# Fitting a minibinder to a marine solute-binding protein

A tryptophan marks this site, projecting from a helix beside a strand of the target, a family 3 solute-binding protein from a marine metagenome. All structures and binding outcomes here are computational estimates, and none has been measured.

Target: MSVECEWVTQDWDGIIPALLQGKYDIIIAGMSITEERKEKVNFTNGYMNDGARFWTLNGSGLEGLSVDKFTGGVNKVNMNNASGKEQAAIGQLIAAFEGKTICVQSSTTHANFASQYMSGNSVVKFYQTVDDHNLDLIAGRCDAVLSDVASAIDFMETDQGSGAVFTGPTFSGGPWGDGVGGAVRKEDTDILDMWNKAIAEMAADGTTAEITKKWFGRDMSM

Starting binder, 66 residues: MKRIKKITIEPLPDNFALVRLEFEDDGRIINILGNKNPGESILLIMVLGLIVLDGQGVQIREKPRN

That tryptophan is target W195. The binder pairs its third strand with target residues 25–28 and lays its helix nearby. Each variant edits the baseline, the best binder so far.

## The strand edge and the helical face

Q: Binder F16 rests against target Q10, D11, W12 and I15, and binder L50 against target A198. Would you expect F16I+L50N to help?

A: No, it should hinder engagement severely. No reliable complex emerges. Losing a ring and making a hydrophobic contact polar could each contribute.

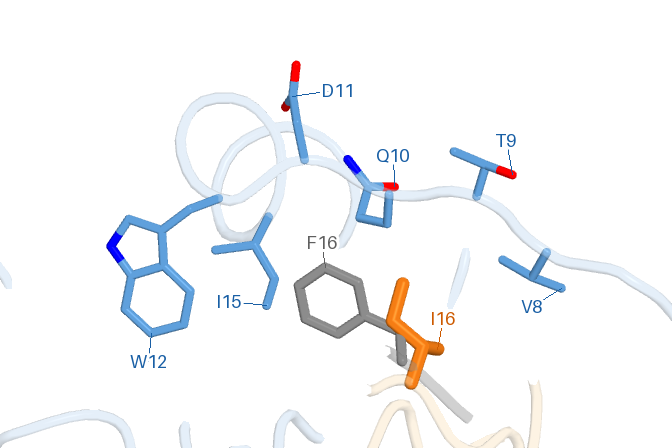
F16I near target Q10, D11, W12 and I15, with the old side chain gray, the new one orange and target residues blue. These views use one predicted model apiece and draw its polar contacts as dashes; the discussion ignores those that don't recur across predictions.

Q: Besides F16's contacts, binder N31 pairs with target D25 and I26, and binder P38 grazes target D154. What is the expected effect of F16S+N31R+P38V?

A: Binding is expected to diminish sharply. With no trustworthy pose to inspect, no single edit can be blamed.

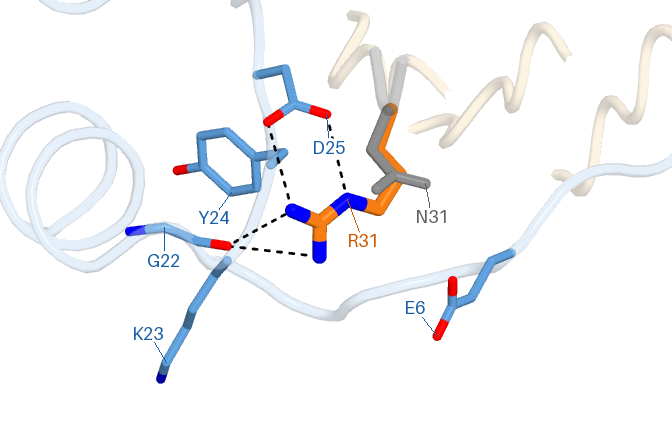
N31R beside target K23, Y24 and D25.

Q: Binder V47 only brushes target W195, while L50 meets target A198. Would V47L+L50R be predicted to bind less well than the baseline?

A: No, it is predicted to bind better and becomes the baseline. L47 reaches target W195, A198, I199 and M202. R50 lies along target A198 and M202, forming a salt bridge with D205 and a hydrogen bond to T207. Filling a hydrophobic pocket and pairing charges at its rim may both help.

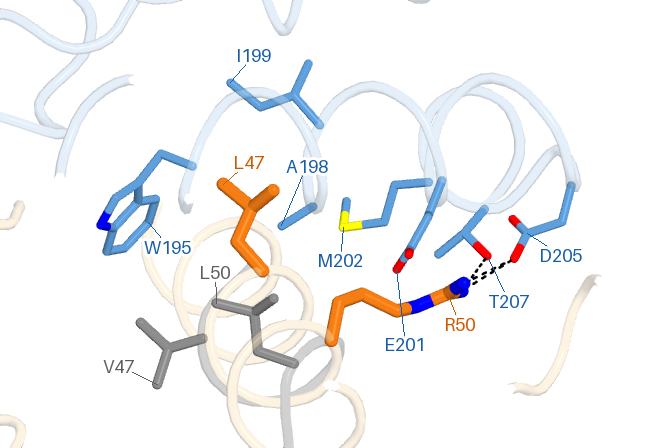
V47L+L50R among target W195, A198, I199, M202, D205 and T207.

Q: Binder I30 contacts target I191 and M194, and binder L44 contacts target I28 and W195. Is the interaction likely to be reinforced by I30K+L44H?

A: No, it is predicted to be badly undermined, and the binder finds no dependable placement. Polar groups probably pay to shed water against these oily surfaces.

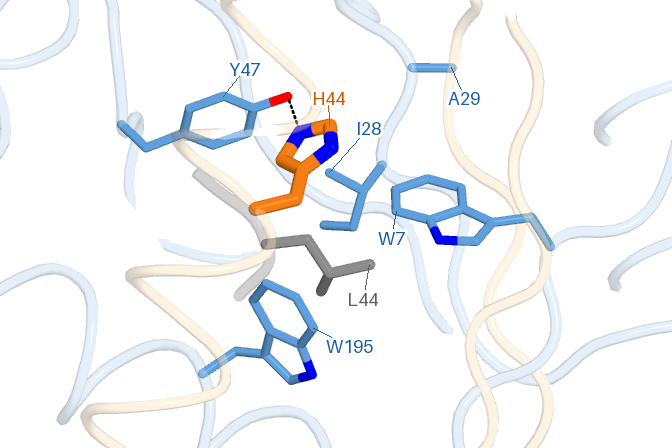
L44H near target I28, A29, Y47 and W195.

Q: Binder I32 meets target I26, I28 and W195. Binder L33 pairs with the target strand and touches its I15, Y24 and I27, while binder L43 meets target I211 and T212. Does predicted binding get worse or better with I32E+L33Q+L43I?

A: Much worse, most likely. The pose is uncertain, but burying glutamate among hydrophobic residues is a plausible cost.

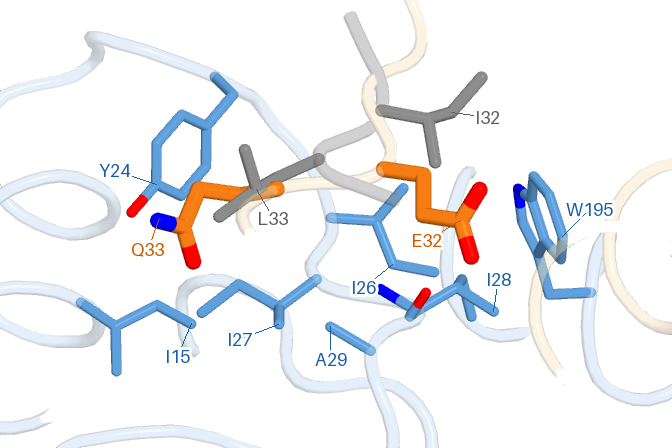
I32E+L33Q, laid onto the earlier pose, near target Y24, I26, I27, I28 and W195.

## Around the strand pairing

Q: Binder F16 now touches target I15, binder E40 hydrogen-bonds to the backbone of target G30, and L44 meets target I28 and W195. Would the model prefer F16Y+E40R+L44I?

A: No, the baseline is predicted to bind far better. Y16 adds target Q10, and R40 trades the backbone bond for a salt bridge with target D148, but I44 loses steady contact. The new charge pair apparently cannot offset the losses.

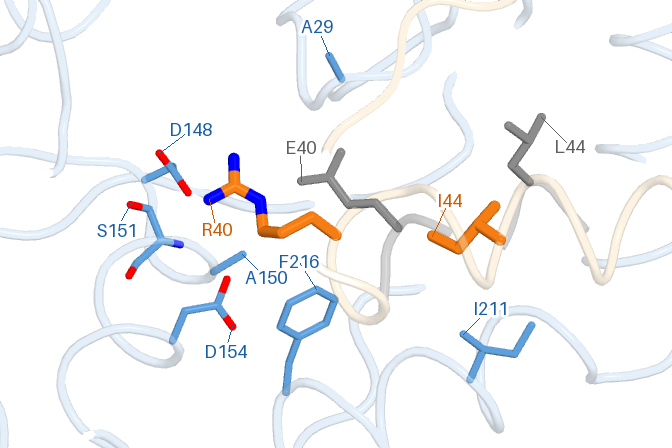
E40R+L44I near target A29, D148, A150 and S151.

Q: Binder F23 covers target M194, and L33 lies against target I15, Y24 and I27. Would you expect F23D+L33F to help?

A: No, it should hinder engagement greatly. F33 keeps the strand pairing and adds target A29, but D23 disengages, and binder F16 and E40 lose contacts. Removing F23's hydrophobic cover or crowding the strand could be responsible.

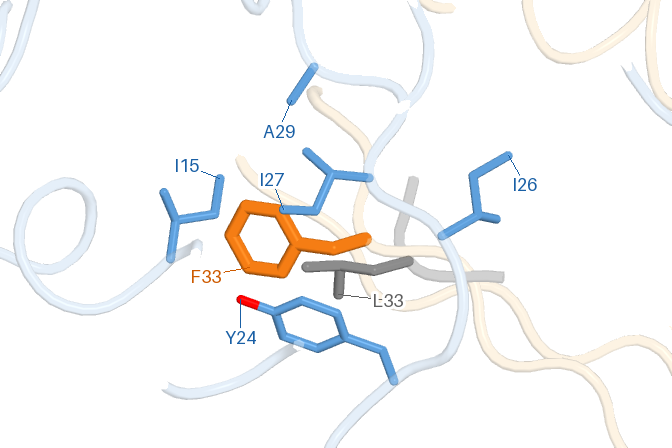
L33F among target I15, Y24, I26, I27 and A29.

Q: Binder G34 skims target I28 and A29, and binder L53 has no lasting target contact. What should G34A+L53R do to binding?

A: It is expected to enhance binding, and both edits are kept. The contacts do not explain why, since neither position gains any. Alanine might stiffen the strand, and arginine might suit an exposed position.

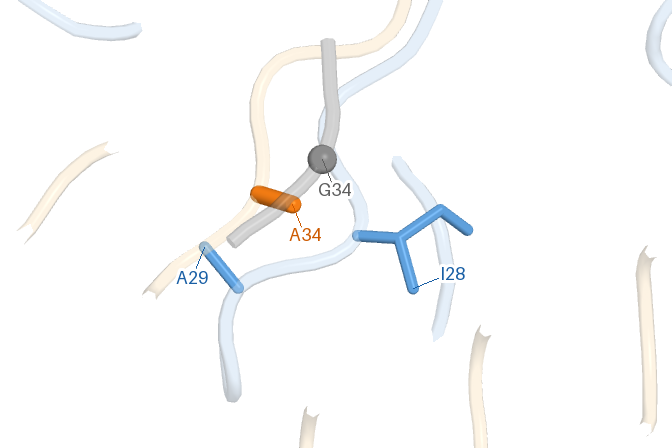
G34A beside target I28 and A29.

Q: L33 sits on the paired strand, binder G39 grazes target D154, W215 and F216, and binder I42 meets target I211 and W215. Would L33Y+G39L+I42L be predicted to bind less well?

A: Yes, far less well. Y33 and L42 keep their partners, and L39 reaches target M48, T212, F216 and M220. Yet binder F16 loses target Q10, W12 and I15. Both variants with a ring at 33 cost F16 contacts, suggesting crowding.

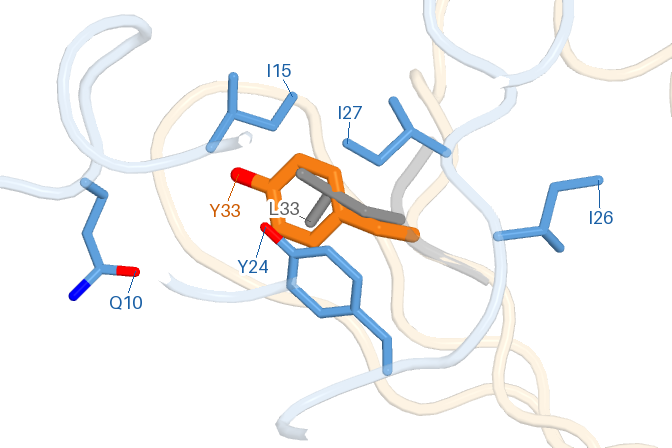
L33Y near target Q10, I15, Y24, I26 and I27.

## The binder's helix and its neighbours

Q: Binder I30 touches target M194, and L43 touches target I211 and T212. Is I30M+L43F likely to reinforce the interaction?

A: No, it is likely undermined in the model. M30 spreads onto target D25, I191 and W195, and F43 switches to target Y47, M48, M202 and T208. Binder N31 and M46 lose contacts, so the new side chains may disturb the surrounding fit.

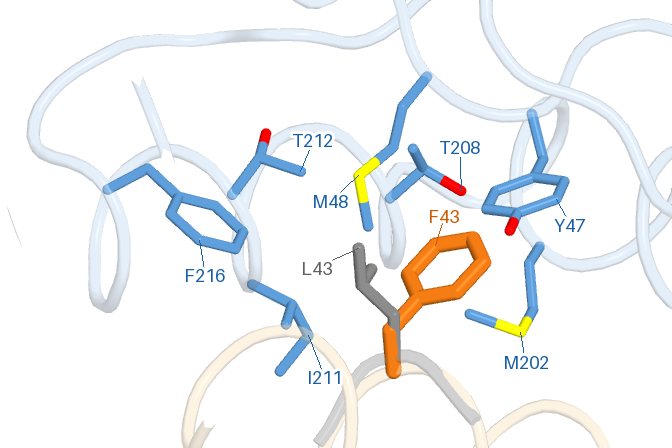
L43F among target Y47, M48, M202, T208, I211 and T212.

Q: Binder loop residue N15 has no steady partner, I42 meets target I211 and W215, and binder M46 meets target T207. Does predicted binding get worse or better with N15L+I42D+M46L?

A: Worse, most likely. L15 finds target T9, D42 hydrogen-bonds to target W215, and L46 moves to target M202 and I211. The pose shifts, however, and binder L33 and I51 lose contacts, which may outweigh those gains.

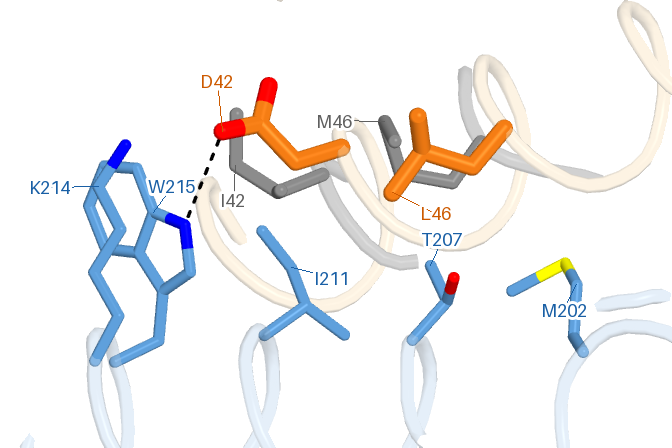
I42D+M46L near target M202, T207, I211, K214 and W215.

Q: Binder I32 nestles against target I26, I28 and W195, and binder I51 against target M194, W195 and A198. Would the model prefer I32L+I51V?

A: No, it favors the baseline by a wide margin. L32 keeps its partners, while V51 loses target A198 and binder P38 and M46 also lose contacts. These modest changes hardly explain so large a drop, though isoleucine does suit strands better than leucine.

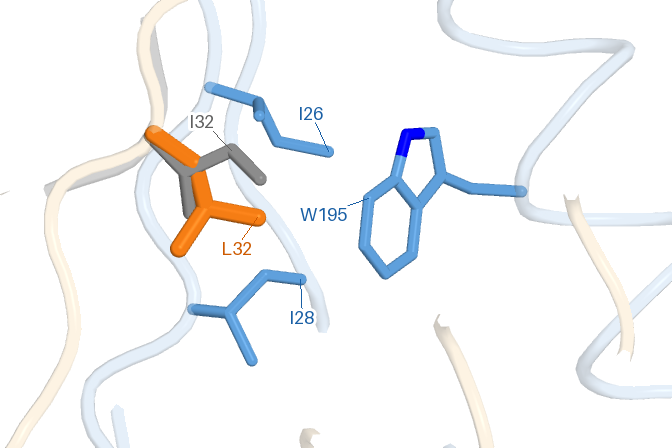
I32L against target I26, I28 and W195.

Q: Binder I42 meets target I211 and W215, R50 bonds with target D205 and T207, and binder Q59 has no steady partner. Would you expect I42E+R50F+Q59E to help?

A: Yes, it should help, and this becomes the baseline. E42 hydrogen-bonds to target W215 and forms a salt bridge with target K214, which the shorter D42 did not. F50 gives up arginine's bonds and lies across target A198, E201, M202 and D205, while E59 stays free. The new charge pair and the ring's broad cover may share the credit.

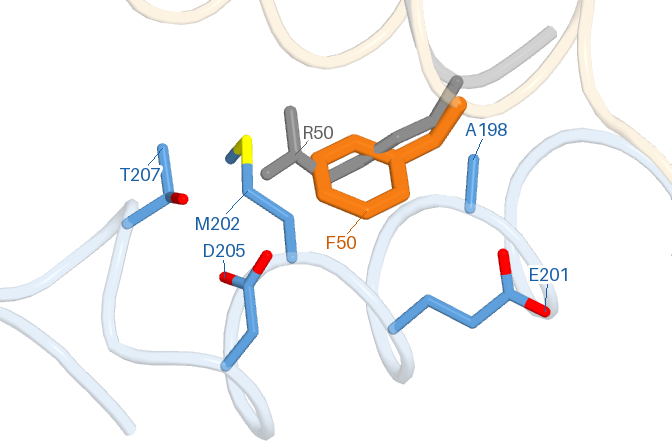
R50F beside target A198, E201, M202, D205 and T207.

## The rim and the pocket

Q: Binder F16 covers target Q10, D11, W12 and I15, while binder G55 makes no lasting contact. What is the expected effect of F16R+G55S?

A: Binding is expected to stay about the same, so the baseline stands. R16 hydrogen-bonds to the backbone of target Q10, S55 stays free, and binder N35 gains a backbone bond with target I28. These bonds may compensate for the ring, which appears replaceable.

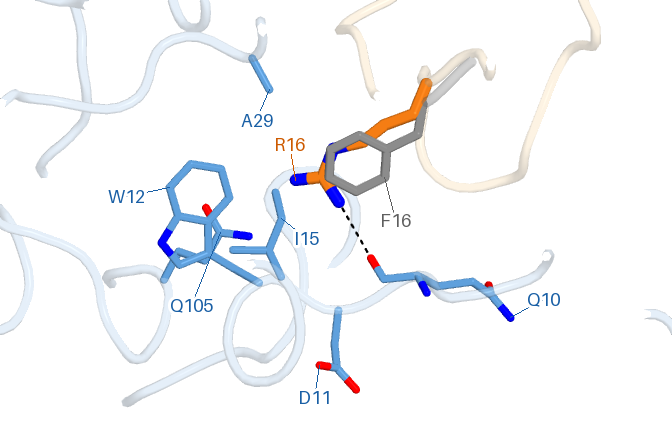
F16R near target Q10, D11, W12 and I15.

Q: Binder L47 fills the pocket of target W195, A198, I199 and M202, with F50 alongside. Would L47K+F50Y be predicted to bind less well?

A: Yes, far less well. K47 retains only target M202, and Y50 merely brushes target M194. A charge in the hydrophobic pocket probably dislodges the helix, though tyrosine is not tested alone.

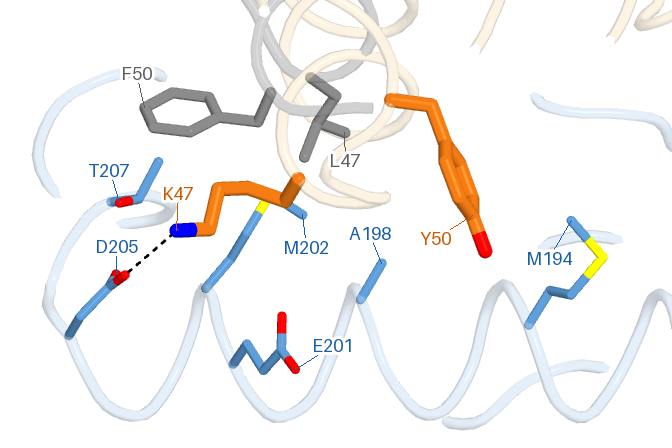
L47K+F50Y, with the old binder laid onto the new pose, near target M194, A198, E201 and M202.

Q: Binder F16 and I32 keep their usual partners, and E40 bonds to target G30 while sitting near the like-charged target D50. Is F16V+I32V+E40R likely to reinforce the interaction?

A: No, it is predicted to be heavily undermined. R40 forms salt bridges with target D50 and D148, and V32 keeps its partners, but V16 disengages. Both E40R variants give up the G30 bond, which may matter more than matching charges, although other edits accompany each.

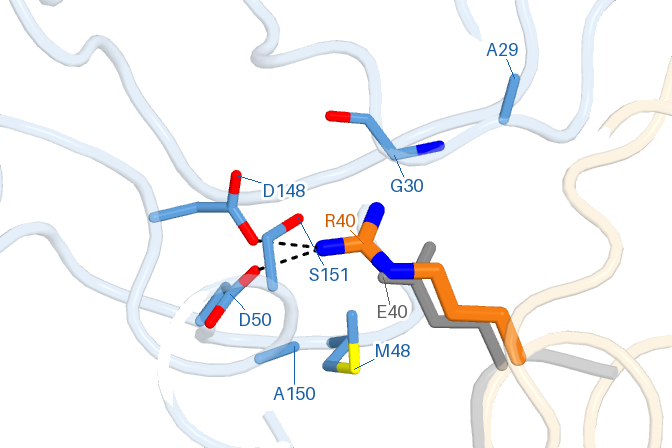
E40R near target G30, M48, D50, D148 and A150.

Q: Binder E10 grazes target W7, and L47 occupies the pocket beside target W195. Does predicted binding get worse or better with E10I+L47I?

A: Most likely neither, and the baseline stays. I10 has no steady contact, while I47 loses target A198 but keeps W195, I199 and M202. The pocket seems to accept either isomer.

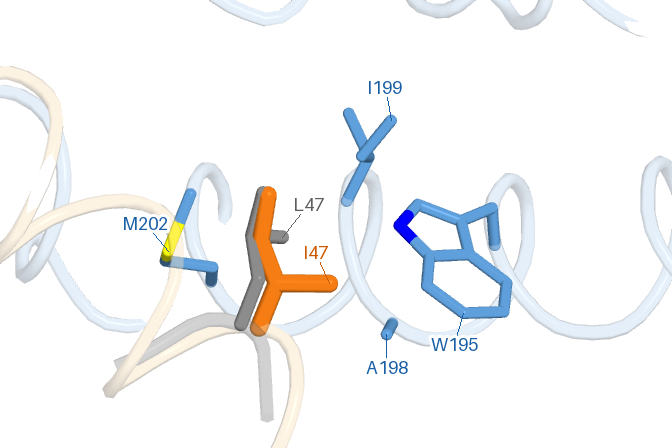
L47I among target W195, A198, I199 and M202.

## What this target wants

The best design carries G34A, I42E, V47L, L50F, L53R and Q59E, and is predicted to bind far better than the start, with a confidently modelled interface.

Final binder: MKRIKKITIEPLPDNFALVRLEFEDDGRIINILANKNPGESELLIMLLGFIVRDGQGVEIREKPRN

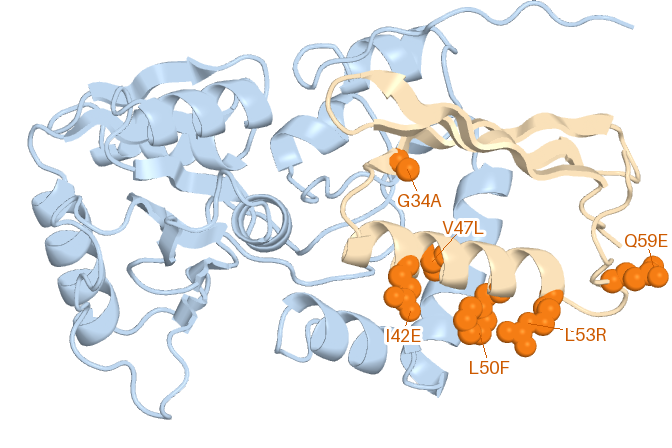
The final complex, with the target pale blue, the binder pale orange and side chains that differ from the start as orange spheres.

The predictions favor backbone pairing between binder residues 31–33 and the target strand, with isoleucine at 32 and leucine at 33. Around target M194 and W195, they favor hydrophobic binder residues: F23, I30, L44, I51, and leucine or isoleucine at 47. Binder L43 continues that surface toward target I211.

The rim allows more variety. Binder position 50 can offer phenylalanine or arginine near target M202 and D205, and position 16 accepts either near target Q10. Glutamate suits binder 42, beside target K214 and W215, and binder 40, at the backbone of target G30.

The predictions argue against polar side chains in the hydrophobic centre, rings at binder 33, and new contacts that displace established ones. Because every variant combines edits, these preferences remain inferences.